Mutations in a minibinder against HypA

The target was HypA, a bacterial hydrogenase maturation factor that helps deliver nickel to [NiFe] hydrogenases.

Target sequence: MHEFSLAVNIFDIVLETVQKEKINRVYTINLDVGKLMAVVPESLIFGFEAVSKGTLLENTRLEINEIPVTVRCKKCGTESEIDEFIFMCPKCNGIDLEMLSGQDMQIVSLEVEKNGNYNA

Starting binder, 90 residues: NQFKEDRRELVALMDEFFDEILPIFRSLSREERRELIAELETEEGKRRVVEYFRELRDEHGLPALGDGPLERLVRNLWEAFIMFLRVLAQ

Here is the predicted structure of the unmutated complex.
């Protein structure tokens, strides 16, 4: 499993942001998770709950949006969504593919409550 | 800083340990899975896991767990793993 290590990474990034920006509370962490990461959402959620217990981020909700694998075929130029197990252009059966999405995880946004001394 | 590195390494060791358990768990019958989960949830089962990671940690030069945040994390992640096994057993 890599979900628990991934949960630690998410926790550290968010906590550093919270401390730097003087955020009082985080309600939600919005994640885009590429399908190639093979993340089981429940495992990531359980792992984050475990890592965050007893901290400022306890009870923070993870919103996980799974991002499909999309590619551009270098042979025919077609952009397509493909199965993570079948790396082949669905139009021309070419195997020389440029990855466009589905390989990474990204923290997209945080829904927060700030400790309010900012003049925005 | 050193705490974050130690935590990251400890969690990586736990992920590796769980990767060893998952194929075994998947090979079990439905009833055997339920019995294993029940054993792992006992206080004795939880205690054995903490002891295992204390020993494994010593081999990797990590600081003592004690009653500090790293030991709490081991316990919390063990409970998270049991919850995941329950999802798989359905």
């Amino acid at each position: 499993m890599h979900e628990f290590s991934l949960a630690v990474n998410i926790f550290d990034i968010v906590l550093e942001t919270v401390q730097k920006e003087k955020i009082n509370r985080v309600y939600t962490i919005n994640l885009d998770v590429g399908k190639l990461m093979a993340v089981v959402p429940e495992s990531l959620i359980f792992g984050f709950e475990a890592v965050s217990k007893g901290t400022l981020l306890e009870n923070t909700r993870l919103e996980i949006n799974e991002i499909p694998v999309t590619v551009r075929c270098k042979k025919c130029g077609t952009e397509s969504e493909i199965d993570e197990f079948i790396f082949m252009c669905p139009k021309c059966n070419g195997i020389d593919l440029e990855m466009l999405s589905g390989q990474d995880m990204q923290i997209v946004s945080l829904e927060v409550e700030k400790n309010g001394n900012y003049n925005a | 800083n050193q705490f974050k590195e130690d935590r990251r390494e400890l969690v990586a060791l736990m992920d590796e340990f769980f990767d060893e358990i998952l194929p075994i768990f998947r090979s079990l019958s439905r009833e055997e899975r339920r019995e294993l989960i029940a054993e792992l949830e006992t206080e004795e089962g939880k205690r054995r896991v903490v002891e295992y990671f204390r020993e494994l940690r010593d081999e990797h030069g990590l600081p003592a767990l004690g009653d500090g945040p790293l030991e709490r994390l081991v316990r919390n992640l063990w409970e998270a793993f049991i919850m995941f096994l329950r999802v798989l057993a359905q």

The site comprised HypA's N-terminus and two helical stretches, Glu3 to Asp12 and Glu42 to Val51, with Lys53 in the following loop. The binder initially met the N-terminal stretch with helix 1 and the second stretch with helix 4, and both helices touched target Phe4. All structures were computed, and each outcome reflects the predicted quality of the interface, untested by experiment.

1. Glu79Asp was predicted to be tolerated, leaving affinity essentially unchanged. The helix 4 glutamate had only grazed target Lys53, and the shorter aspartate made no lasting contact, so there was probably little to lose. The starting design remained the parent sequence.

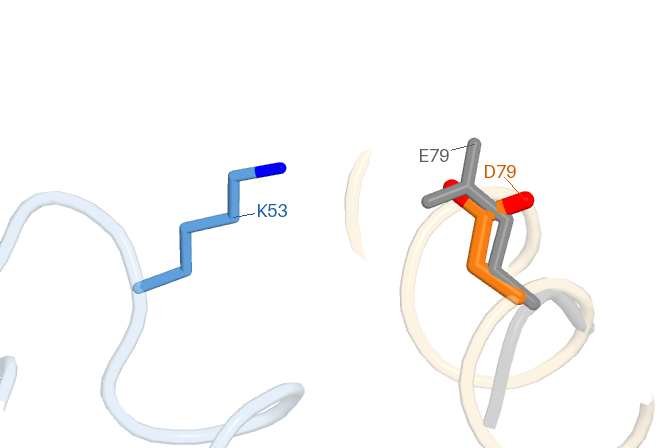
Glu79Asp beside target Lys53, with the old side chain in gray, the new in orange and the target in blue. In every panel, a dashed line is a polar contact in that particular model; the text goes by what most predictions agree on, which may be fewer bonds.

2. Arg7His was expected to reduce affinity sharply. On helix 1, Arg7 had rested against target Val8 and formed a salt bridge with target Asp12. The candidate could not be placed reliably, perhaps because histidine, shorter and mostly neutral, could not maintain that ion pair.

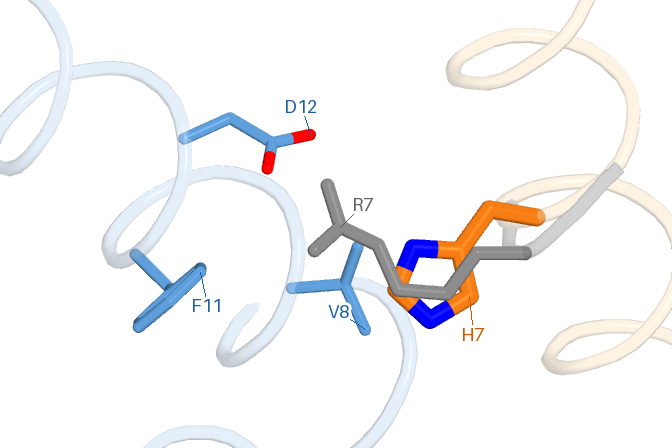
Arg7His with target Val8, Phe11 and Asp12.

3. Met83Val, on helix 4, was predicted to be damaging. Both side chains touched target Phe46, but binder Ala80 lost its contact with target Phe4. The short, beta-branched valine may have altered how the helix sat.

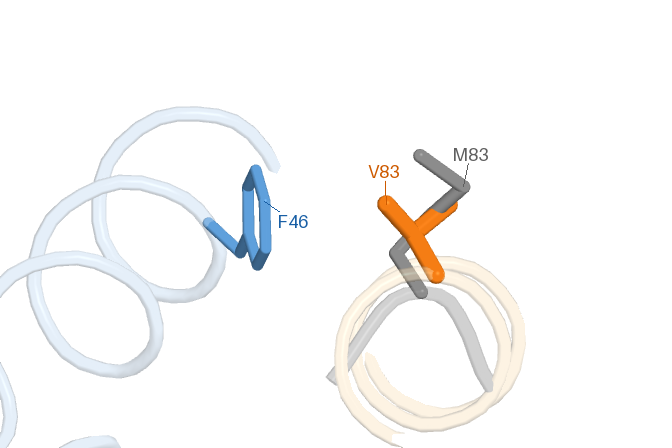
Met83Val next to target Phe46.

4. Phe84Val was expected to enhance affinity and entered the parent sequence. The helix 4 phenylalanine had touched target Val40, Ser43 and Phe46, whereas valine kept only the last two. The contacts alone did not explain the gain, though a smaller side chain may have eased crowding.

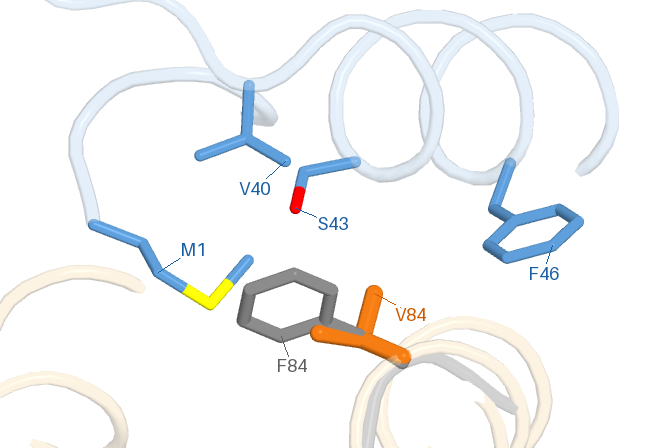
Phe84Val among target Met1, Val40, Ser43 and Phe46.

5. For Leu73Val, the prediction was reduced affinity. Leucine had reached from helix 4 to target Val51, while valine made no consistent contact. Although still hydrophobic, it was apparently too short to span the gap.

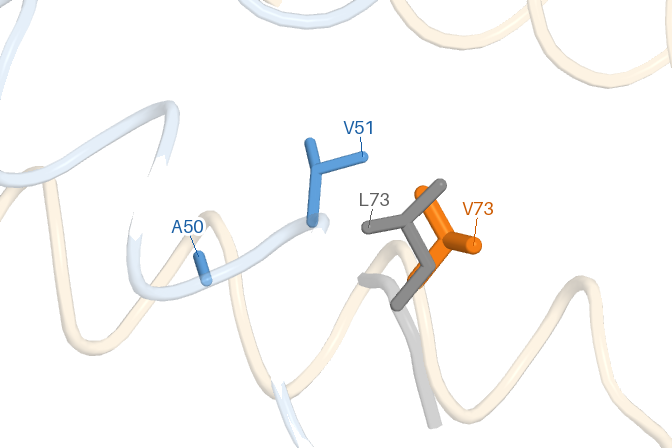
Leu73Val near target Ala50 and Val51.

6. Lys4Asn, Val11Glu, Asp15Ala and Val84Thr together were predicted to be severely damaging, and no dependable binding mode emerged. Binder Val11 had lain against target Phe4, Ser5 and Val8, and binder Asp15 had hydrogen-bonded to the backbone and side chain of Ser5. Placing charge on a largely nonpolar patch and removing those bonds were both plausible causes, but neither was isolated.

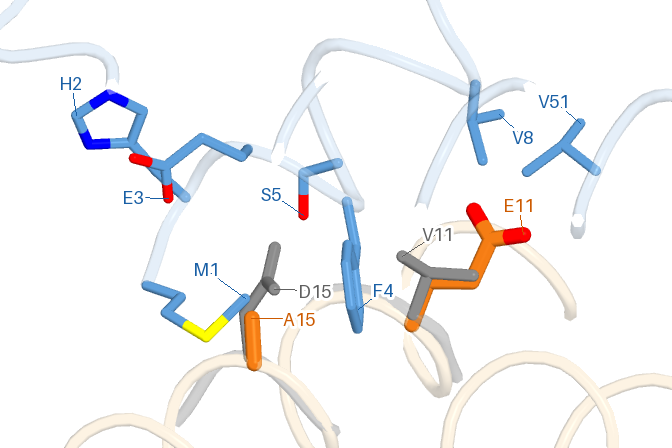
Asp15Ala and Val11Glu, overlaid on the parent's pose, with target Met1 to Ser5, Val8 and Val51.

7. Phe81Asn was expected to reduce affinity greatly. The helix 4 ring had nestled against target Met1 and Phe4, and without it the binder's placement became uncertain. A small polar amide probably could not replace that hydrophobic surface.

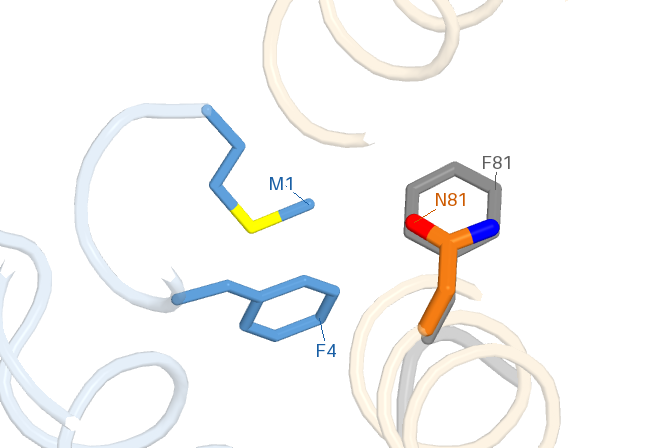
Phe81Asn with target Met1 and Phe4.

8. Met83Arg was predicted to be advantageous and joined Val84 in the parent sequence. Arginine preserved the contact with target Phe46 and added a salt bridge to target Glu49. Unlike the earlier valine, it seemed to suit both neighbors, offering a long aliphatic stem to the ring and a positive tip to the carboxylate.

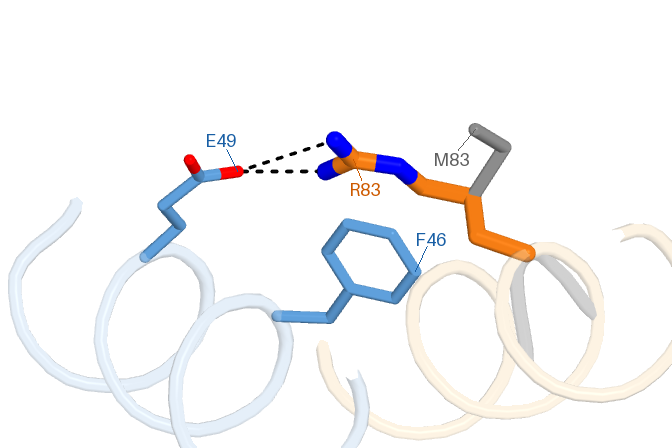
Met83Arg beside target Phe46 and Glu49.

9. Combining Asp15Gln, Ala80Val, Arg83Trp and Val84Ala was expected to reduce affinity steeply, and yielded no trustworthy complex. Tryptophan could not form the salt bridge to target Glu49, glutamine changed the partner of target Ser5, and valine added bulk where Ala80 had met target Phe4 and Phe46. Any of the mutations could have contributed.

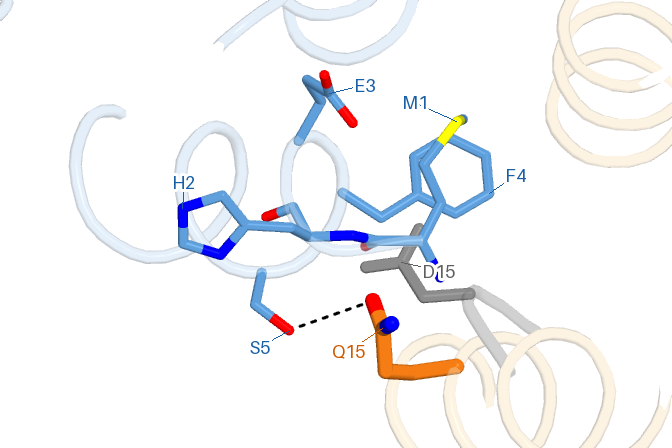
Asp15Gln with target Met1 through Ser5.

10. Glu20Gly was predicted to be neutral and was not retained. Neither residue at this helix 1 position engaged HypA. Binder Asp15 gained a hydrogen bond to the backbone of target Phe4, without evident benefit.

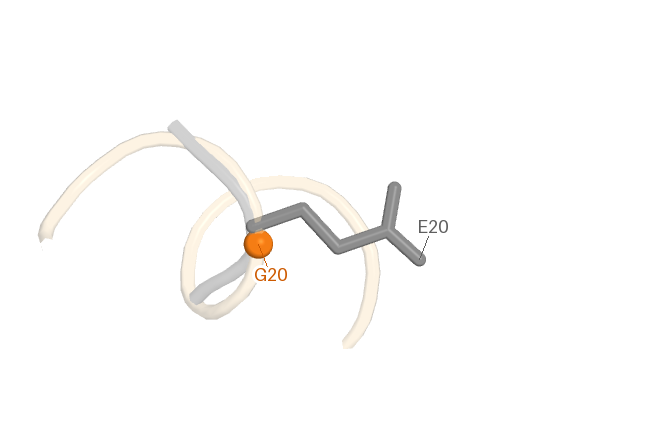
Glu20Gly, with no target residue near enough to draw.

11. Val11Ile, Ala12Thr, Asp15Met and Glu16Asn, all on helix 1, were jointly predicted to be damaging. Methionine touched target Met1 and Phe4 but lacked aspartate's hydrogen bonds to Ser5, while isoleucine kept target Val8 and lost Phe4. A salt bridge between binder Arg8 and target Asp12 also disappeared, and helix 4 contacts shifted. The lost polar interactions may have outweighed the new packing.

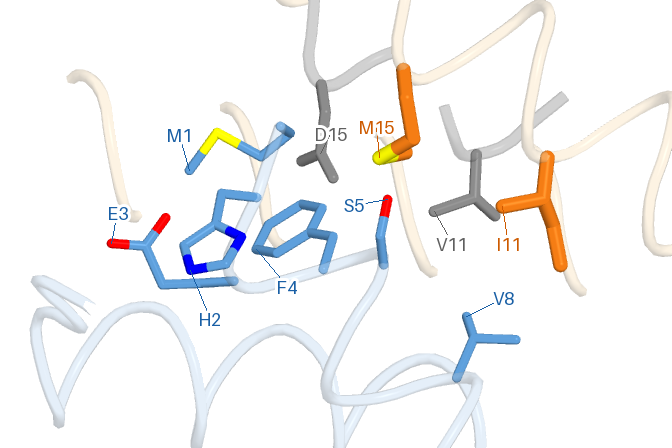
Asp15Met and Val11Ile with target Met1 to Ser5 and Val8.

12. With Leu73Glu, a large drop in affinity was expected. As with valine, contact with target Val51 vanished, although binder Val84 now touched target Met1. The heavier penalty suggested an added cost for putting charge at a position suited to nonpolar packing.

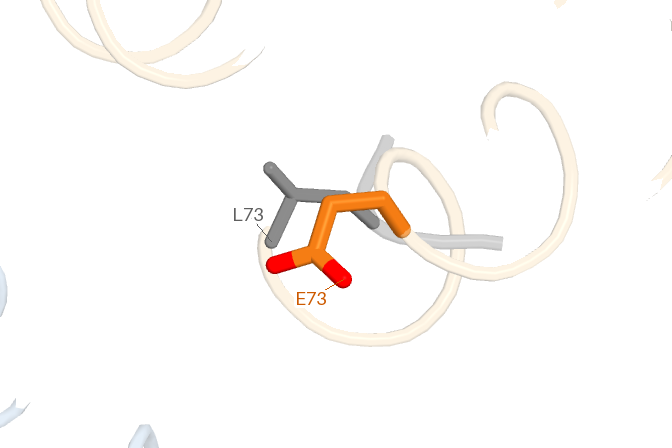
Leu73Glu, with the parent binder overlaid on the new pose and no target residue close enough to draw.

13. Glu55Gln was predicted to be tolerated, with no appreciable change, and the parent sequence stood. This helix 3 position made no persistent contact with HypA in either form, so its charge probably mattered little to the interface.

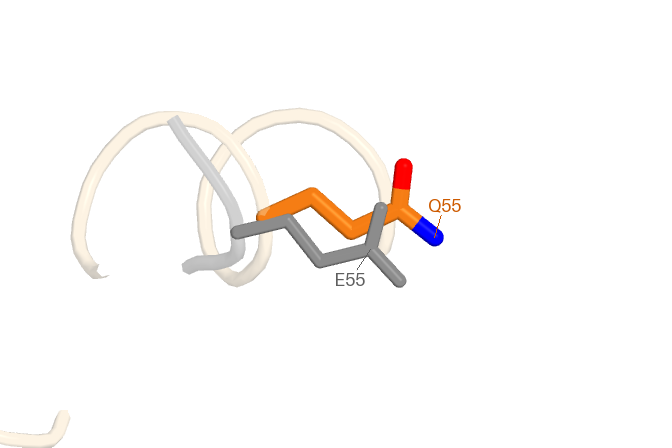
Glu55Gln, with no target residue within drawing range.

14. The candidate carrying Glu16Ser, Phe18Met, Arg83Tyr and Val87Trp was expected to have much lower affinity. Tyrosine still met target Phe46 but gave up the salt bridge to Glu49, and tryptophan exchanged target Phe46 for Val40. Methionine retained contact with target Phe4, while binder Arg8 lost its pairing with target Asp12. The missing salt bridges offered a likely explanation, though no single mutation could be blamed.

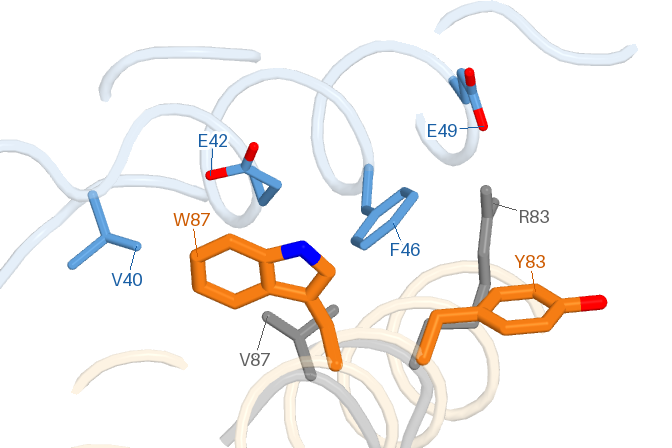
Val87Trp and Arg83Tyr with target Val40, Glu42, Phe46 and Glu49.

15. Ala12Met, Asp15Glu, Asp19Glu and Arg83Ile were predicted to be highly damaging as a set. The new glutamates added hydrogen bonds to the target's N-terminal backbone. However, isoleucine could not pair with target Glu49, and binder Val87 lost its contacts with target Glu42 and Phe46. The extra bonds from helix 1 apparently did not compensate for the losses on helix 4.

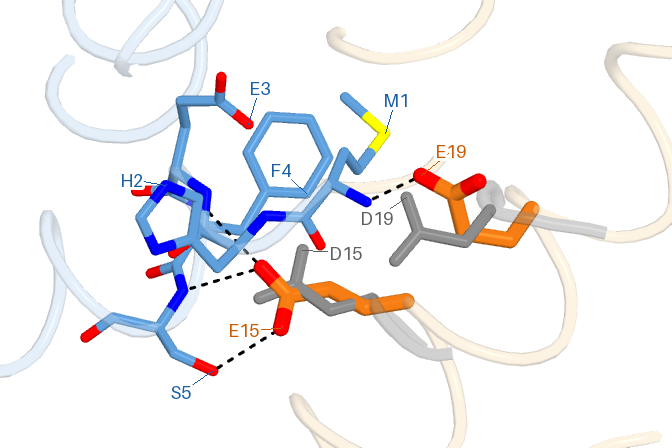
Asp15Glu and Asp19Glu alongside target Met1 through Ser5.

16. Lys4Phe, Arg8Pro, Asn76Ile and Ala80Gly were expected to reduce affinity drastically, and the binding geometry was left unresolved. In the parent sequence, Lys4 and Arg8 had engaged target Asp12, Asn76 had hydrogen-bonded to the backbone of target Ala50, and Ala80 had touched target Phe4 and Phe46. Besides replacing these side chains, the set introduced proline and glycine, which may have destabilized both interface helices.

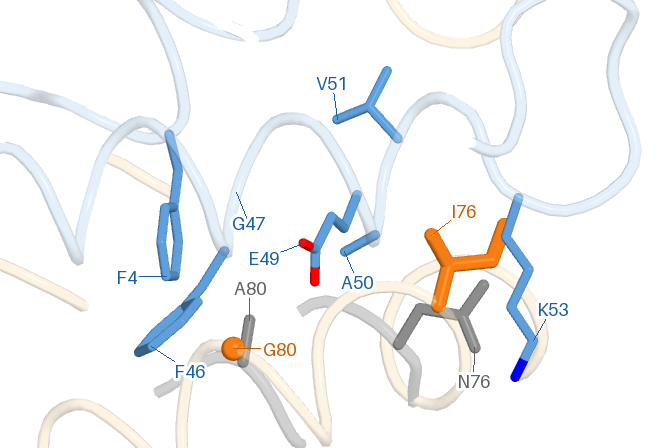
Ala80Gly and Asn76Ile, superimposed on the parent's pose, with target residues including Phe4, Phe46 and Ala50.

17. Asn1Ser, Asp19Gly, Asn76Asp and Leu88Glu together were expected to enhance affinity, and all were carried forward. Binder Asp76 stayed against target Ala50, trading the hydrogen bond to its backbone for a salt bridge with target Lys53. Binder Gly19 only brushed target Met1, and the other new residues made no stable contact. Elsewhere, binder Arg7 reached target Phe11, and binder Asp15 bonded to the backbone of target Phe4. The new ion pair plausibly helped, but was never tested alone.

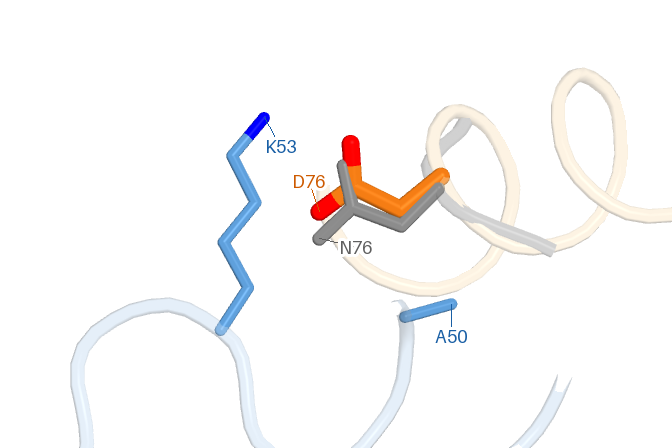
Asn76Asp beside target Ala50 and Lys53.

18. Leu77Asp was predicted to be strongly damaging. The helix 4 leucine had contacted target Phe4 and Ala50, linking the two halves of the site. Aspartate gave no convincing bound arrangement, probably because burying a carboxylate between nonpolar residues is costly.

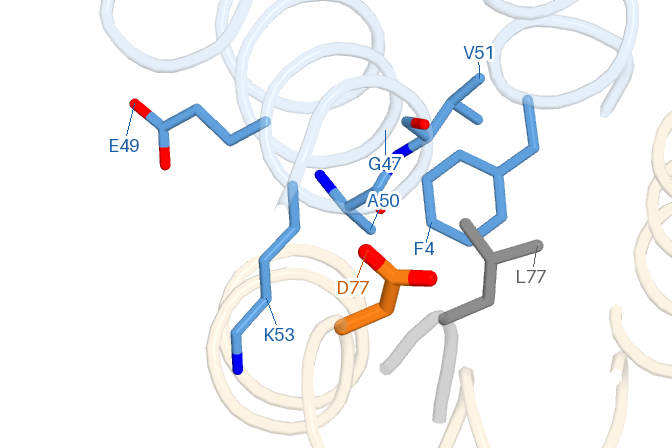
Leu77Asp, laid onto the parent's pose, with target residues including Phe4, Gly47 and Ala50.

Candidate 17 was the best design overall, with a predicted interface far better than the starting one and modelled with confidence. It carried Asn1Ser, Asp19Gly, Asn76Asp, Met83Arg, Phe84Val and Leu88Glu.

Final sequence: SQFKEDRRELVALMDEFFGEILPIFRSLSREERRELIAELETEEGKRRVVEYFRELRDEHGLPALGDGPLERLVRDLWEAFIRVLRVEAQ

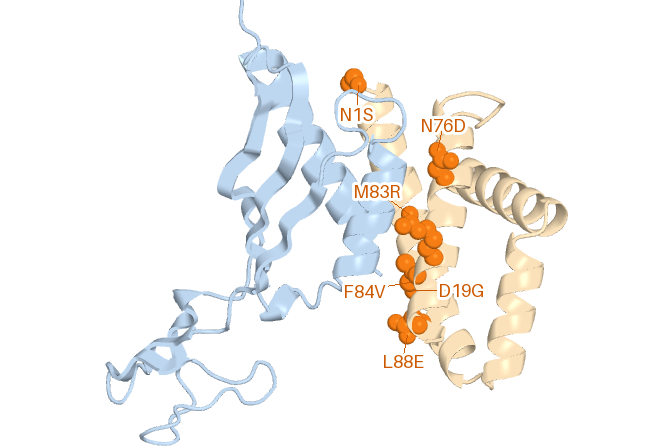
The final complex, with HypA in pale blue, the binder in pale orange and the side chains that differ from the start as orange spheres.

Against this target, the predictions favored a hydrophobic center bordered by complementary charges. In the center, binder Leu77 and Phe81 covered target Phe4, binder Leu73 supplied the length to reach target Val51, and valine was preferred to phenylalanine at position 84. At the edges, the predictions favored long, positive side chains, with binder Arg7 facing target Asp12 and binder Arg83 facing target Phe46 and Glu49. Support for binder Asp76 near target Lys53, binder Asp15 at the target's N-terminus, and binder Arg8, Val11, Ala80 and Val87 came only from combined mutations and was less certain. The predictions argued against charged or polar residues at binder positions 73, 77 and 81, against shortening Leu73, and against giving up the arginine salt bridges, even for additional contacts elsewhere.